# Antibody replacements against a NifU N-terminal domain protein

Our target is a bacterial NIF system FeS cluster assembly NifU N-terminal domain-containing protein.

Target sequence: MHEAIRTYYQKLLKTGFEYTGEIKNASIFLKTFGAVSPVCGSPDDFLFLYIQVDNNRISDIKYQCITDPTTNVAIEVLCSLVKGKTLEEASLLKADAFNQFLGCEDELMQEKAEFLLEFLKEEVLRYKTQTK

Starting antibody Fv: VH: DVQLQESGPSLVKPSQTLSLTCSVTGDSKRFSESSWIRKFPGNRLEYMGFVSRYGYTGYNPSLKSRISITRDTSKNQYYLDLNSVTTEDTATYYCANIRKGYWGQGTLVTVSA VL: DIVLTQSPATLSVTPGNSVSLSCRASQSVDHYLHWYQQKSHESPRLLIKYASLLHSGIPSRFSGSGSGTDFTLSINSVETEDFGMYFCQQSDRSPLTFGGGTKLEIK

Computed backbone of the complex, before any changes:
């Protein structure tokens, strides 16, 4: 694990994971499991992501997970990057935004970021078709 | 772009191990996981399993006692081993990234005495 | 395992007409259902992701709908290159499973 990622993870352990939780009746709910997804570190791992949308904007975001530390950092970075953005802005995010946020370049983090951003973009597009 | 190519024997005897290689070229650094899928005579598709970039695997329970999927990231290669084959394992074998829609050309493996 | 049942097994159509192909899941898969086309001697080609999202490079005459257990692939104004096999596939839970396929053939 890259030192910058370790440092951020240690910060989360001290201050608390800011985005853990759930949202009842969330506008967008994403789920994935390690048995079907490379974002999780082992087959028994999971991610549930809850997104509240108000006026085309991500007003709240929460997650529940069992994952390895690097994945947990990736999820927290995702939440930090997309909270407050419009759906369009969130859908245009690229994986290198994670490098910029963490101040490092890490191939494993890029893979996790690409998966999370792609998954988010697809679920946002599905949400938009439902609300039209 | 990403290209996948299966290679290995086209004929395997019953009770032996079927071993195939998937070679990934092109933008292979962004290839995060590899799956194996087979198509039986009669057009039935069966998901066999995957290996992640981290080496974690998920196998179809119907194959769990016989299957091994491994990788060599330095060679950008993924491997399928299926032990104790029978004639019922005759199929066209594909490597794929199912999530991204990348599939190899497939290789027919016949299990026959 | 989740069983995906496709109907009809064979569908004959005159080019220019529209068709709908059915996929029924034995348990809910929410929207985690995908559609593939496979022509003779070719690899499967991803058409639709997540029940309704058209995959990049796929013609707009293809569309998908449904959620839960009942899903439909629609082809508006079938072209000659559309003939072949069509499979649904679920990714809601392990193991991933495919339907038995629908053969689309010229009438």
């Amino acid at each position: 694990m890259h030192e910058a990622i370790r440092t951020y993870y240690q910060k989360l352990l001290k201050t608390g994971f800011e985005y853990t939780g759930e949202i009842k009746n969330a506008s967008i709910f994403l789920k994935t499991f390690g048995a079907v997804s490379p974002v999780c570190g082992s087959p028994d791992d999971f991610l549930f992501l809850y997104i509240q949308v108000d006026n085309n904007r991500i007003s709240d975001i929460k997650y529940q997970c069992i994952t390895d530390p690097t994945t947990n950092v990736a999820i927290e970075v995702l939440c930090s990057l997309v909270k407050g953005k419009t759906l369009e802005e969130a859908s245009l995010l690229k994986a290198d935004a994670f490098n910029q946020f963490l101040g490092c370049e890490d191939e494993l983090m890029q893979e996790k970021a690409e998966f999370l951003l792609e998954f988010l973009k697809e679920e946002v597009l599905r949400y938009k078709t439902q609300t039209k | 772009d990403v290209q996948l190519q299966e290679s290995g024997p086209s004929l395997v005897k019953p009770s032996q191990t079927l071993s195939l290689t998937c070679s990934v070229t092109g933008d292979s650094k962004r290839f995060s996981e590899s799956s194996w899928i087979r198509k039986f005579p009669g057009n039935r598709l069966e998901y066999m399993g995957f290996v992640s970039r981290y080496g974690y695997t998920g196998y179809n329970p119907s194959l769990k006692s016989r299957i091994s999927i491994t990788r060599d990231t330095s060679k950008n290669q993924y491997y399928l081993d299926l032990n104790s084959v029978t004639t019922e394992d005759t199929a066209t074998y594909y490597c794929a990234n199912i999530r991204k829609g990348y599939w190899g050309q497939g290789t027919l493996v016949t299990v026959s005495a | 395992d989740i069983v995906l049942t496709q109907s009809p097994a064979t569908l004959s159509v005159t080019p220019g007409n529209s068709v709908s192909l059915s996929c029924r899941a034995s348990q809910s898969v929410d929207h985690y259902l995908h559609w593939y086309q496979q022509k003779s001697h070719e690899s499967p080609r991803l058409l639709i992701k997540y029940a309704s999202l058209l995959h990049s490079g796929i013609p707009s005459r293809f569309s998908g709908s449904g959620s839960g257990t009942d899903f439909t692939l629609s082809i508006n104004s079938v072209e000659t290159e559309d003939f072949g096999m069509y499979f649904c596939q679920q990714s809601d839970r392990s193991p991933l499973t495919f339907g038995g396929g629908t053969k689309l053939e010229i009438k």

All the structures and binding outcomes we discuss come from computation rather than measurement.

## Trial 1: H:R99D

We begin with H:R99D, which is predicted to bind much worse. H: and L: mark the antibody's heavy and light chains, unprefixed residues belong to the target, and each chain is numbered sequentially.

In CDR-H3, H:R99 lies against F115 and forms a salt bridge with E118. Aspartate is shorter and brings a negative charge to an acidic helical surface, so it probably trades attraction for repulsion. The complex can no longer be modelled reliably, and the starting antibody remains our working design.

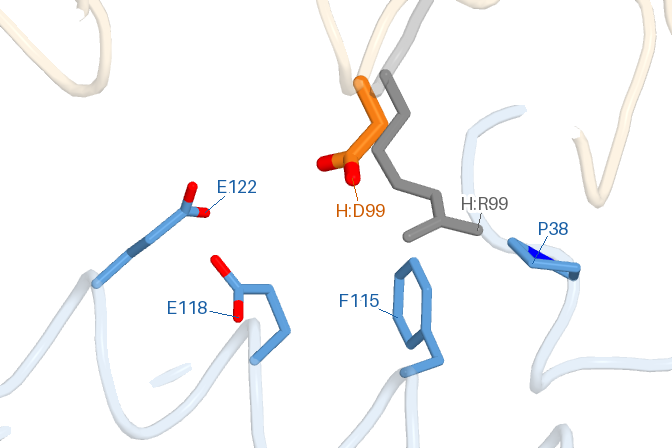
H:R99D near P38, F115, E118 and E122, with the old side chain in gray, the new one in orange and the target's residues in blue. Only one of the repeated predictions is pictured each time, with dashes for its possible hydrogen bonds; the discussion ignores those that don't recur across predictions.

## Trial 2: L:L53Y

L:L53Y is expected to be a far weaker binder. The leucine, in CDR-L2, rests against E122 and L125. With tyrosine there is no trustworthy pose to inspect, but a long, rigid ring may simply not fit where a compact aliphatic group does. We keep the leucine.

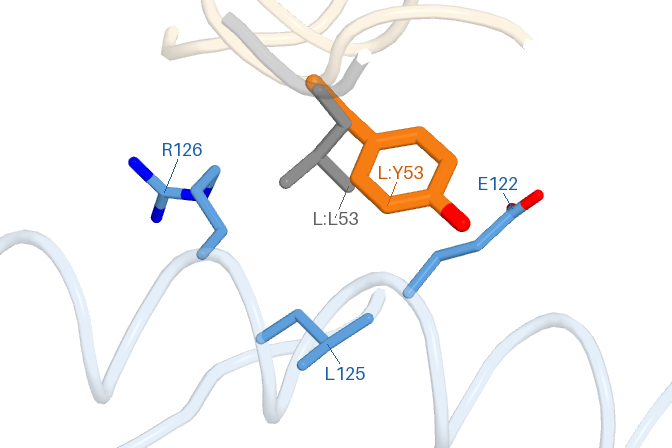
L:L53Y beside E122, L125 and R126.

## Trial 3: L:Y50F

Nearby in CDR-L2, L:Y50F is predicted to be harmless, with no clear gain. Phenylalanine meets F119 and E122 just as tyrosine does, which suggests that the ring matters more here than the hydroxyl. The working design stays as it is.

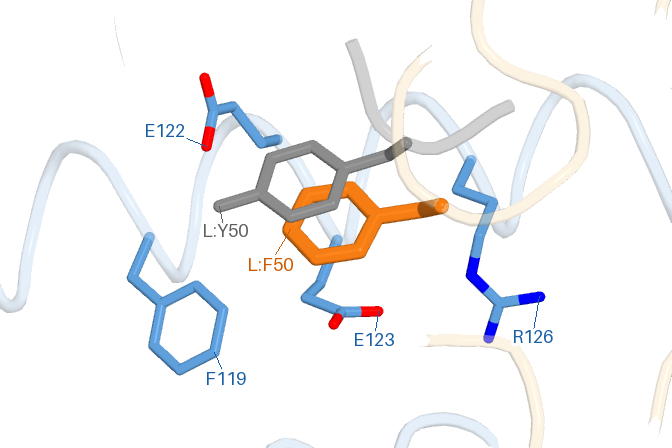
L:Y50F with F119, E122, E123 and R126.

## Trial 4: H:G58A

H:G58A is predicted to bind better. Glycine at this CDR-H2 position makes no consistent contact, whereas alanine's methyl group reaches A35 in a target loop. Around it, H:Y56 gains hydrogen bonds to the backbone of G34 and S37, and L:S94 settles against A35. The methyl plausibly fills a small gap and helps seat the loop. This becomes the working design.

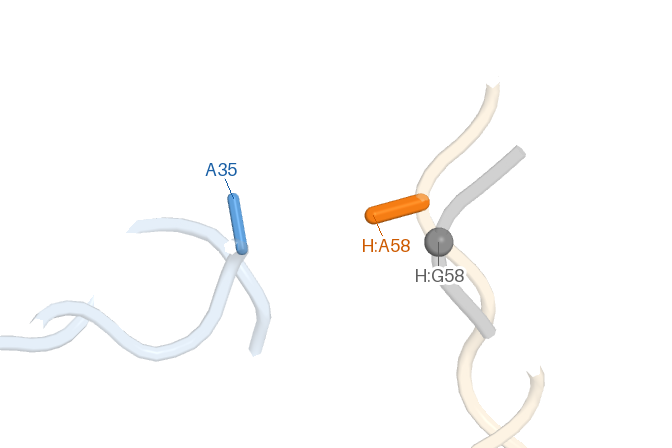
H:G58A next to A35.

## Trial 5: H:S52R

With H:S52R, we expect a weaker binder. The CDR-H2 serine only grazes P38, and arginine makes fuller contact with it. But look at the neighbors: H:R53 loses its packing and salt bridge with E111, and H:Y56 loses its hydrogen bond to the S37 backbone. The larger side chain seems to disturb more than it adds, so serine stays.

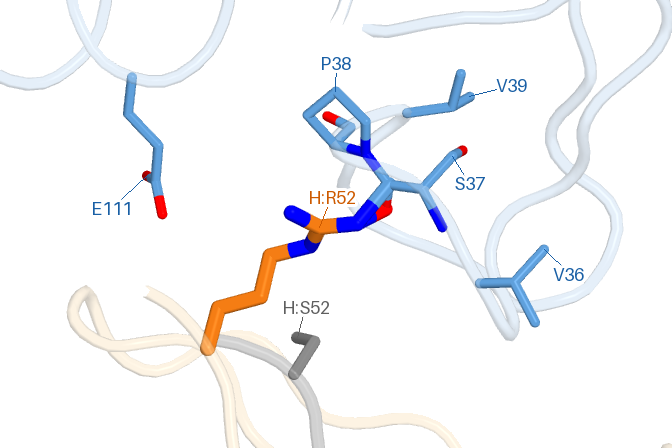
H:S52R among V36, S37, P38, V39 and E111.

## Trial 6: H:F50L

H:F50L is predicted to be harmful. The phenylalanine in CDR-H2 covers A35 and V36, while leucine merely brushes them and S37. Other contacts shift: H:Y56 exchanges its backbone hydrogen bond with S37 for one with S42, L:S94 leaves A35, and L:D30 loses its salt bridge to K31. Being hydrophobic is apparently not enough, and the loop may need the ring's broad face. We retain phenylalanine.

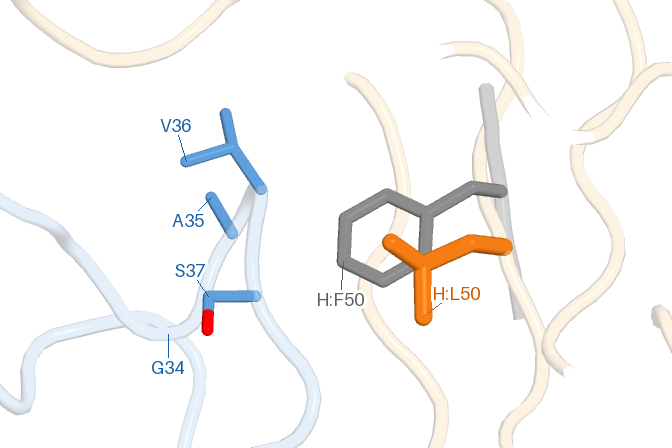
H:F50L alongside G34, A35, V36 and S37.

## Trial 7: L:H31V

In CDR-L1, L:H31V is predicted to bind much worse. The histidine nestles against E123 and R126 and hydrogen bonds to both. Its ring can donate and accept hydrogen bonds, which suits neighbors of opposite charge. Valine's side chain can do neither, a likely reason why no convincing complex emerges. Histidine remains.

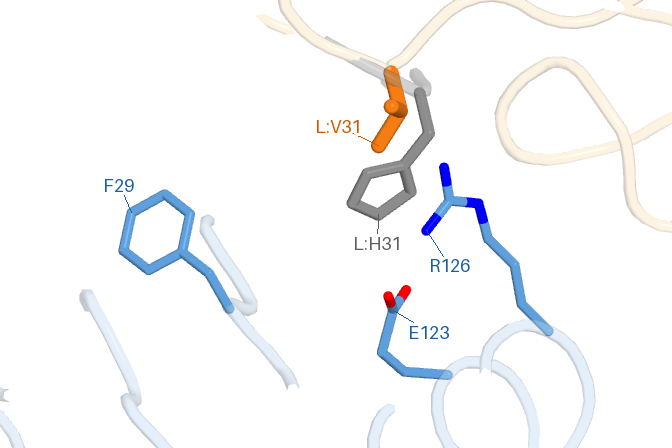
L:H31V near F29, E123 and R126.

## Trial 8: H:E33Y

H:E33Y is expected to bind about as well as the working design. The CDR-H1 glutamate touches P38, and tyrosine keeps that contact while reaching F115. H:Y54 gains a hydrogen bond to the P38 backbone and H:R99 a salt bridge to E122, but H:F50 leaves A35 and H:Y56 loses its bond to S37. Gains and losses appear to cancel, and we do not carry the replacement forward.

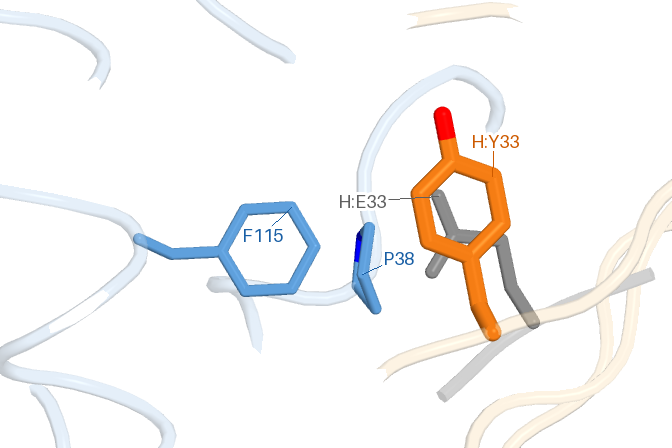
H:E33Y with P38 and F115.

## Trial 9: H:T57S + H:I98T + L:H31R

Together, H:T57S + H:I98T + L:H31R are predicted to be very harmful. H:57, in CDR-H2, only skims P43 with either side chain, and H:98, in CDR-H3, stays essentially clear of the target. At L:31, arginine loses histidine's hydrogen bonds to E123 and R126 and puts its positive charge beside that of R126. The salt bridge from L:D30 to K31 and the hydrogen bond from L:Y32 to E123 also disappear.

Both valine and arginine give up the histidine's bonding, so L:H31R is the natural suspect. Still, this trial cannot separate the three replacements, and we keep none.

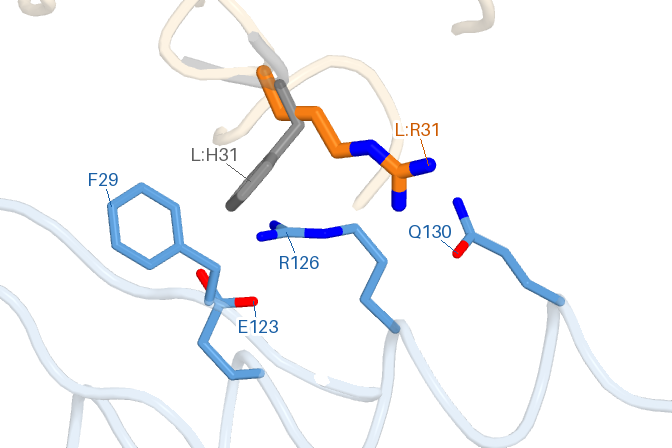
L:H31R beside F29, E123, R126 and Q130.

## Trial 10: H:S32N + H:Y54R + L:L96I

The combination H:S32N + H:Y54R + L:L96I is expected to be a stronger binder. In CDR-H1, a serine that hardly reaches E111 becomes an asparagine resting on F115. In CDR-H2, H:Y54 leans on L108, whereas H:R54 lies along E107 and E111 and hydrogen bonds to E111 through its backbone. In CDR-L3, isoleucine preserves leucine's contact with V36.

H:S52 also gains a hydrogen bond to E111, and H:Y56 meets P38, although H:E33, H:F50 and H:R53 give up packing with P38, A35 and E111, respectively. Arginine suits this acidic patch chemically, but we cannot credit any single replacement. All three enter the working design.

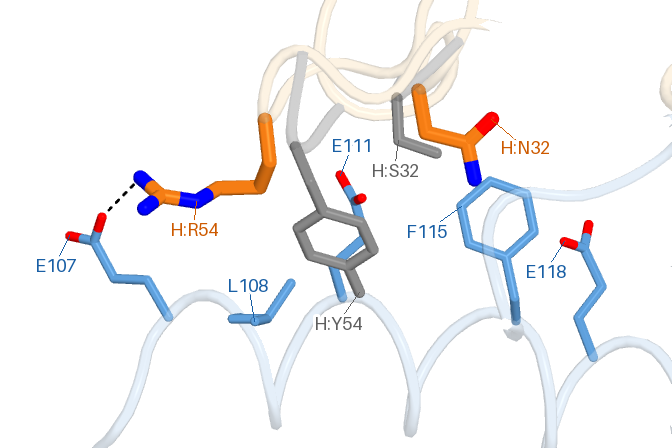
H:Y54R and H:S32N near E107, L108, E111, F115 and E118, with the old binder laid onto the new pose.

## Trial 11: L:Y32R

L:Y32R is predicted to make little difference. This CDR-L1 tyrosine lies against K31 and hydrogen bonds to E123 and to the backbone of F29 and K31. Arginine retains the K31 packing and the F29 bond but loses the others. L:D30 also loses its salt bridge, while H:Y56 gains contact with S37. These contacts do not readily explain the even outcome. We stay with tyrosine.

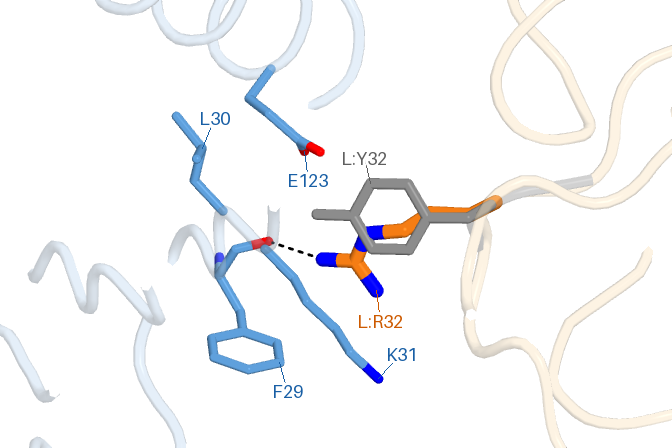
L:Y32R with F29, L30, K31 and E123.

## Trial 12: L:S52A

For L:S52A, the prediction is essentially unchanged binding. The CDR-L2 serine has only glancing contact with R126 and Q130, and alanine has equally little with T129. At this edge of the interface, the hydroxyl probably contributes little. The working design keeps serine.

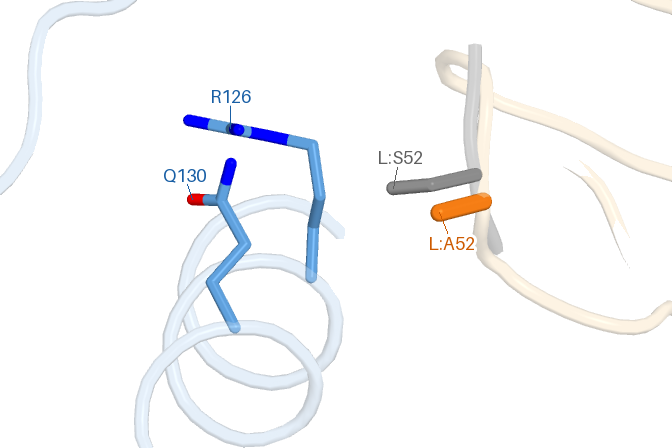
L:S52A near R126 and Q130.

## Trial 13: H:Y56T

H:Y56T is predicted to bind worse. The CDR-H2 tyrosine spreads across G34, P38 and S42 and hydrogen bonds to the backbone of G34 and S42. Threonine also has a hydroxyl, but it only brushes C40 and G41, presumably because it lacks the reach. H:E33 regains P38, yet H:S52 leaves that residue, and both H:S52 and H:R54 lose their hydrogen bonds to E111. Tyrosine stays.

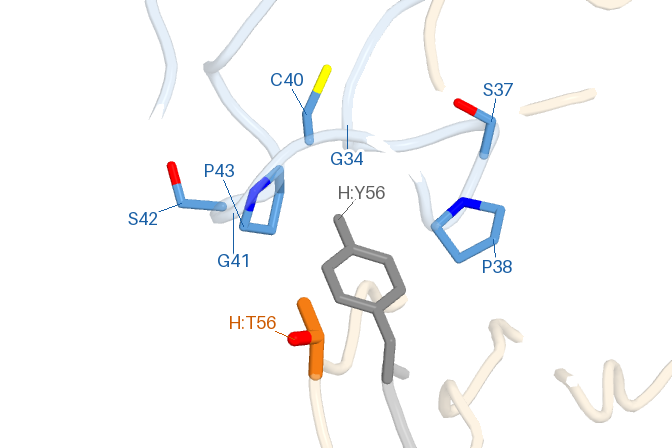
H:Y56T against G34, S37, P38, C40, G41, S42 and P43.

## Trial 14: L:S94G

L:S94G is predicted to be helpful. The CDR-L3 serine makes only marginal contact with A35, and glycine likewise skims A35 and V36. Elsewhere, H:S52 loses contact with P38 and H:K100 loses a salt bridge to E118, so the contacts do not account for the gain. Glycine may allow a more comfortable backbone shape, but that is conjecture. We carry it forward.

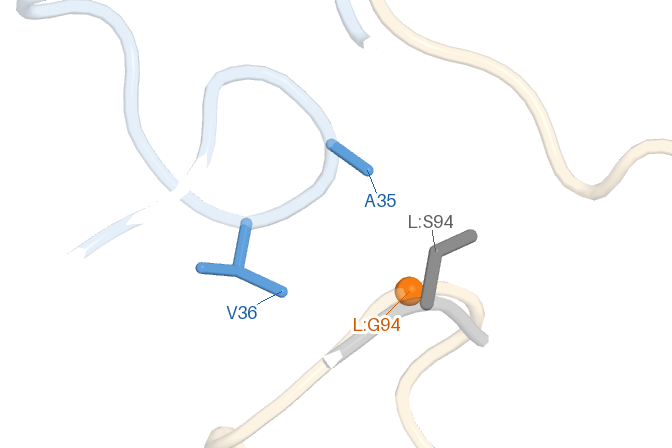
L:S94G beside A35 and V36.

## The resulting design

Our best design carries H:S32N + H:Y54R + H:G58A + L:S94G + L:L96I. It is predicted to bind much better than the starting antibody, with a confidently modelled interface.

Final antibody Fv: VH: DVQLQESGPSLVKPSQTLSLTCSVTGDSKRFNESSWIRKFPGNRLEYMGFVSRRGYTAYNPSLKSRISITRDTSKNQYYLDLNSVTTEDTATYYCANIRKGYWGQGTLVTVSA VL: DIVLTQSPATLSVTPGNSVSLSCRASQSVDHYLHWYQQKSHESPRLLIKYASLLHSGIPSRFSGSGSGTDFTLSINSVETEDFGMYFCQQSDRGPITFGGGTKLEIK

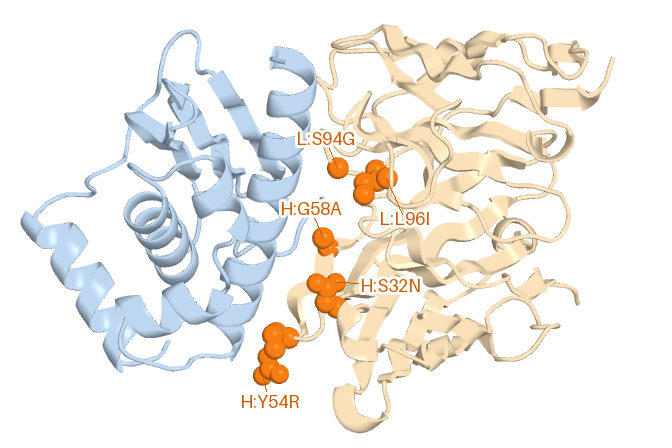
The whole final complex, with the target in pale blue, the binder in pale orange and the side chains that differ from the start as orange spheres.

## What this target wants from a binder

Along the target loop from G34 to P43, the predictions favor broad aromatic side chains with small neighbors. That means phenylalanine at H:50, tyrosine at H:56 to hydrogen bond with the backbone, alanine at H:58, serine rather than arginine at H:52, and glycine at L:94. Leucine or isoleucine at L:96 covers V36.

On the acidic helical surface, they favor arginine at H:99 against F115, and they accommodate H:R54 beside E107 and E111, though its benefit is seen only in combination. The light chain contributes an aromatic ring at L:50 against F119, leucine at L:53 against L125, and histidine at L:31 bonding to E123 and R126. The model also pairs L:K49 with E122, and L:D30 and L:D92 with K31, although those positions are untested.

The predictions argue against a negative charge at H:99, extra bulk at H:52 or L:53, smaller side chains at H:50 or H:56, and giving up the hydrogen bonds of L:H31.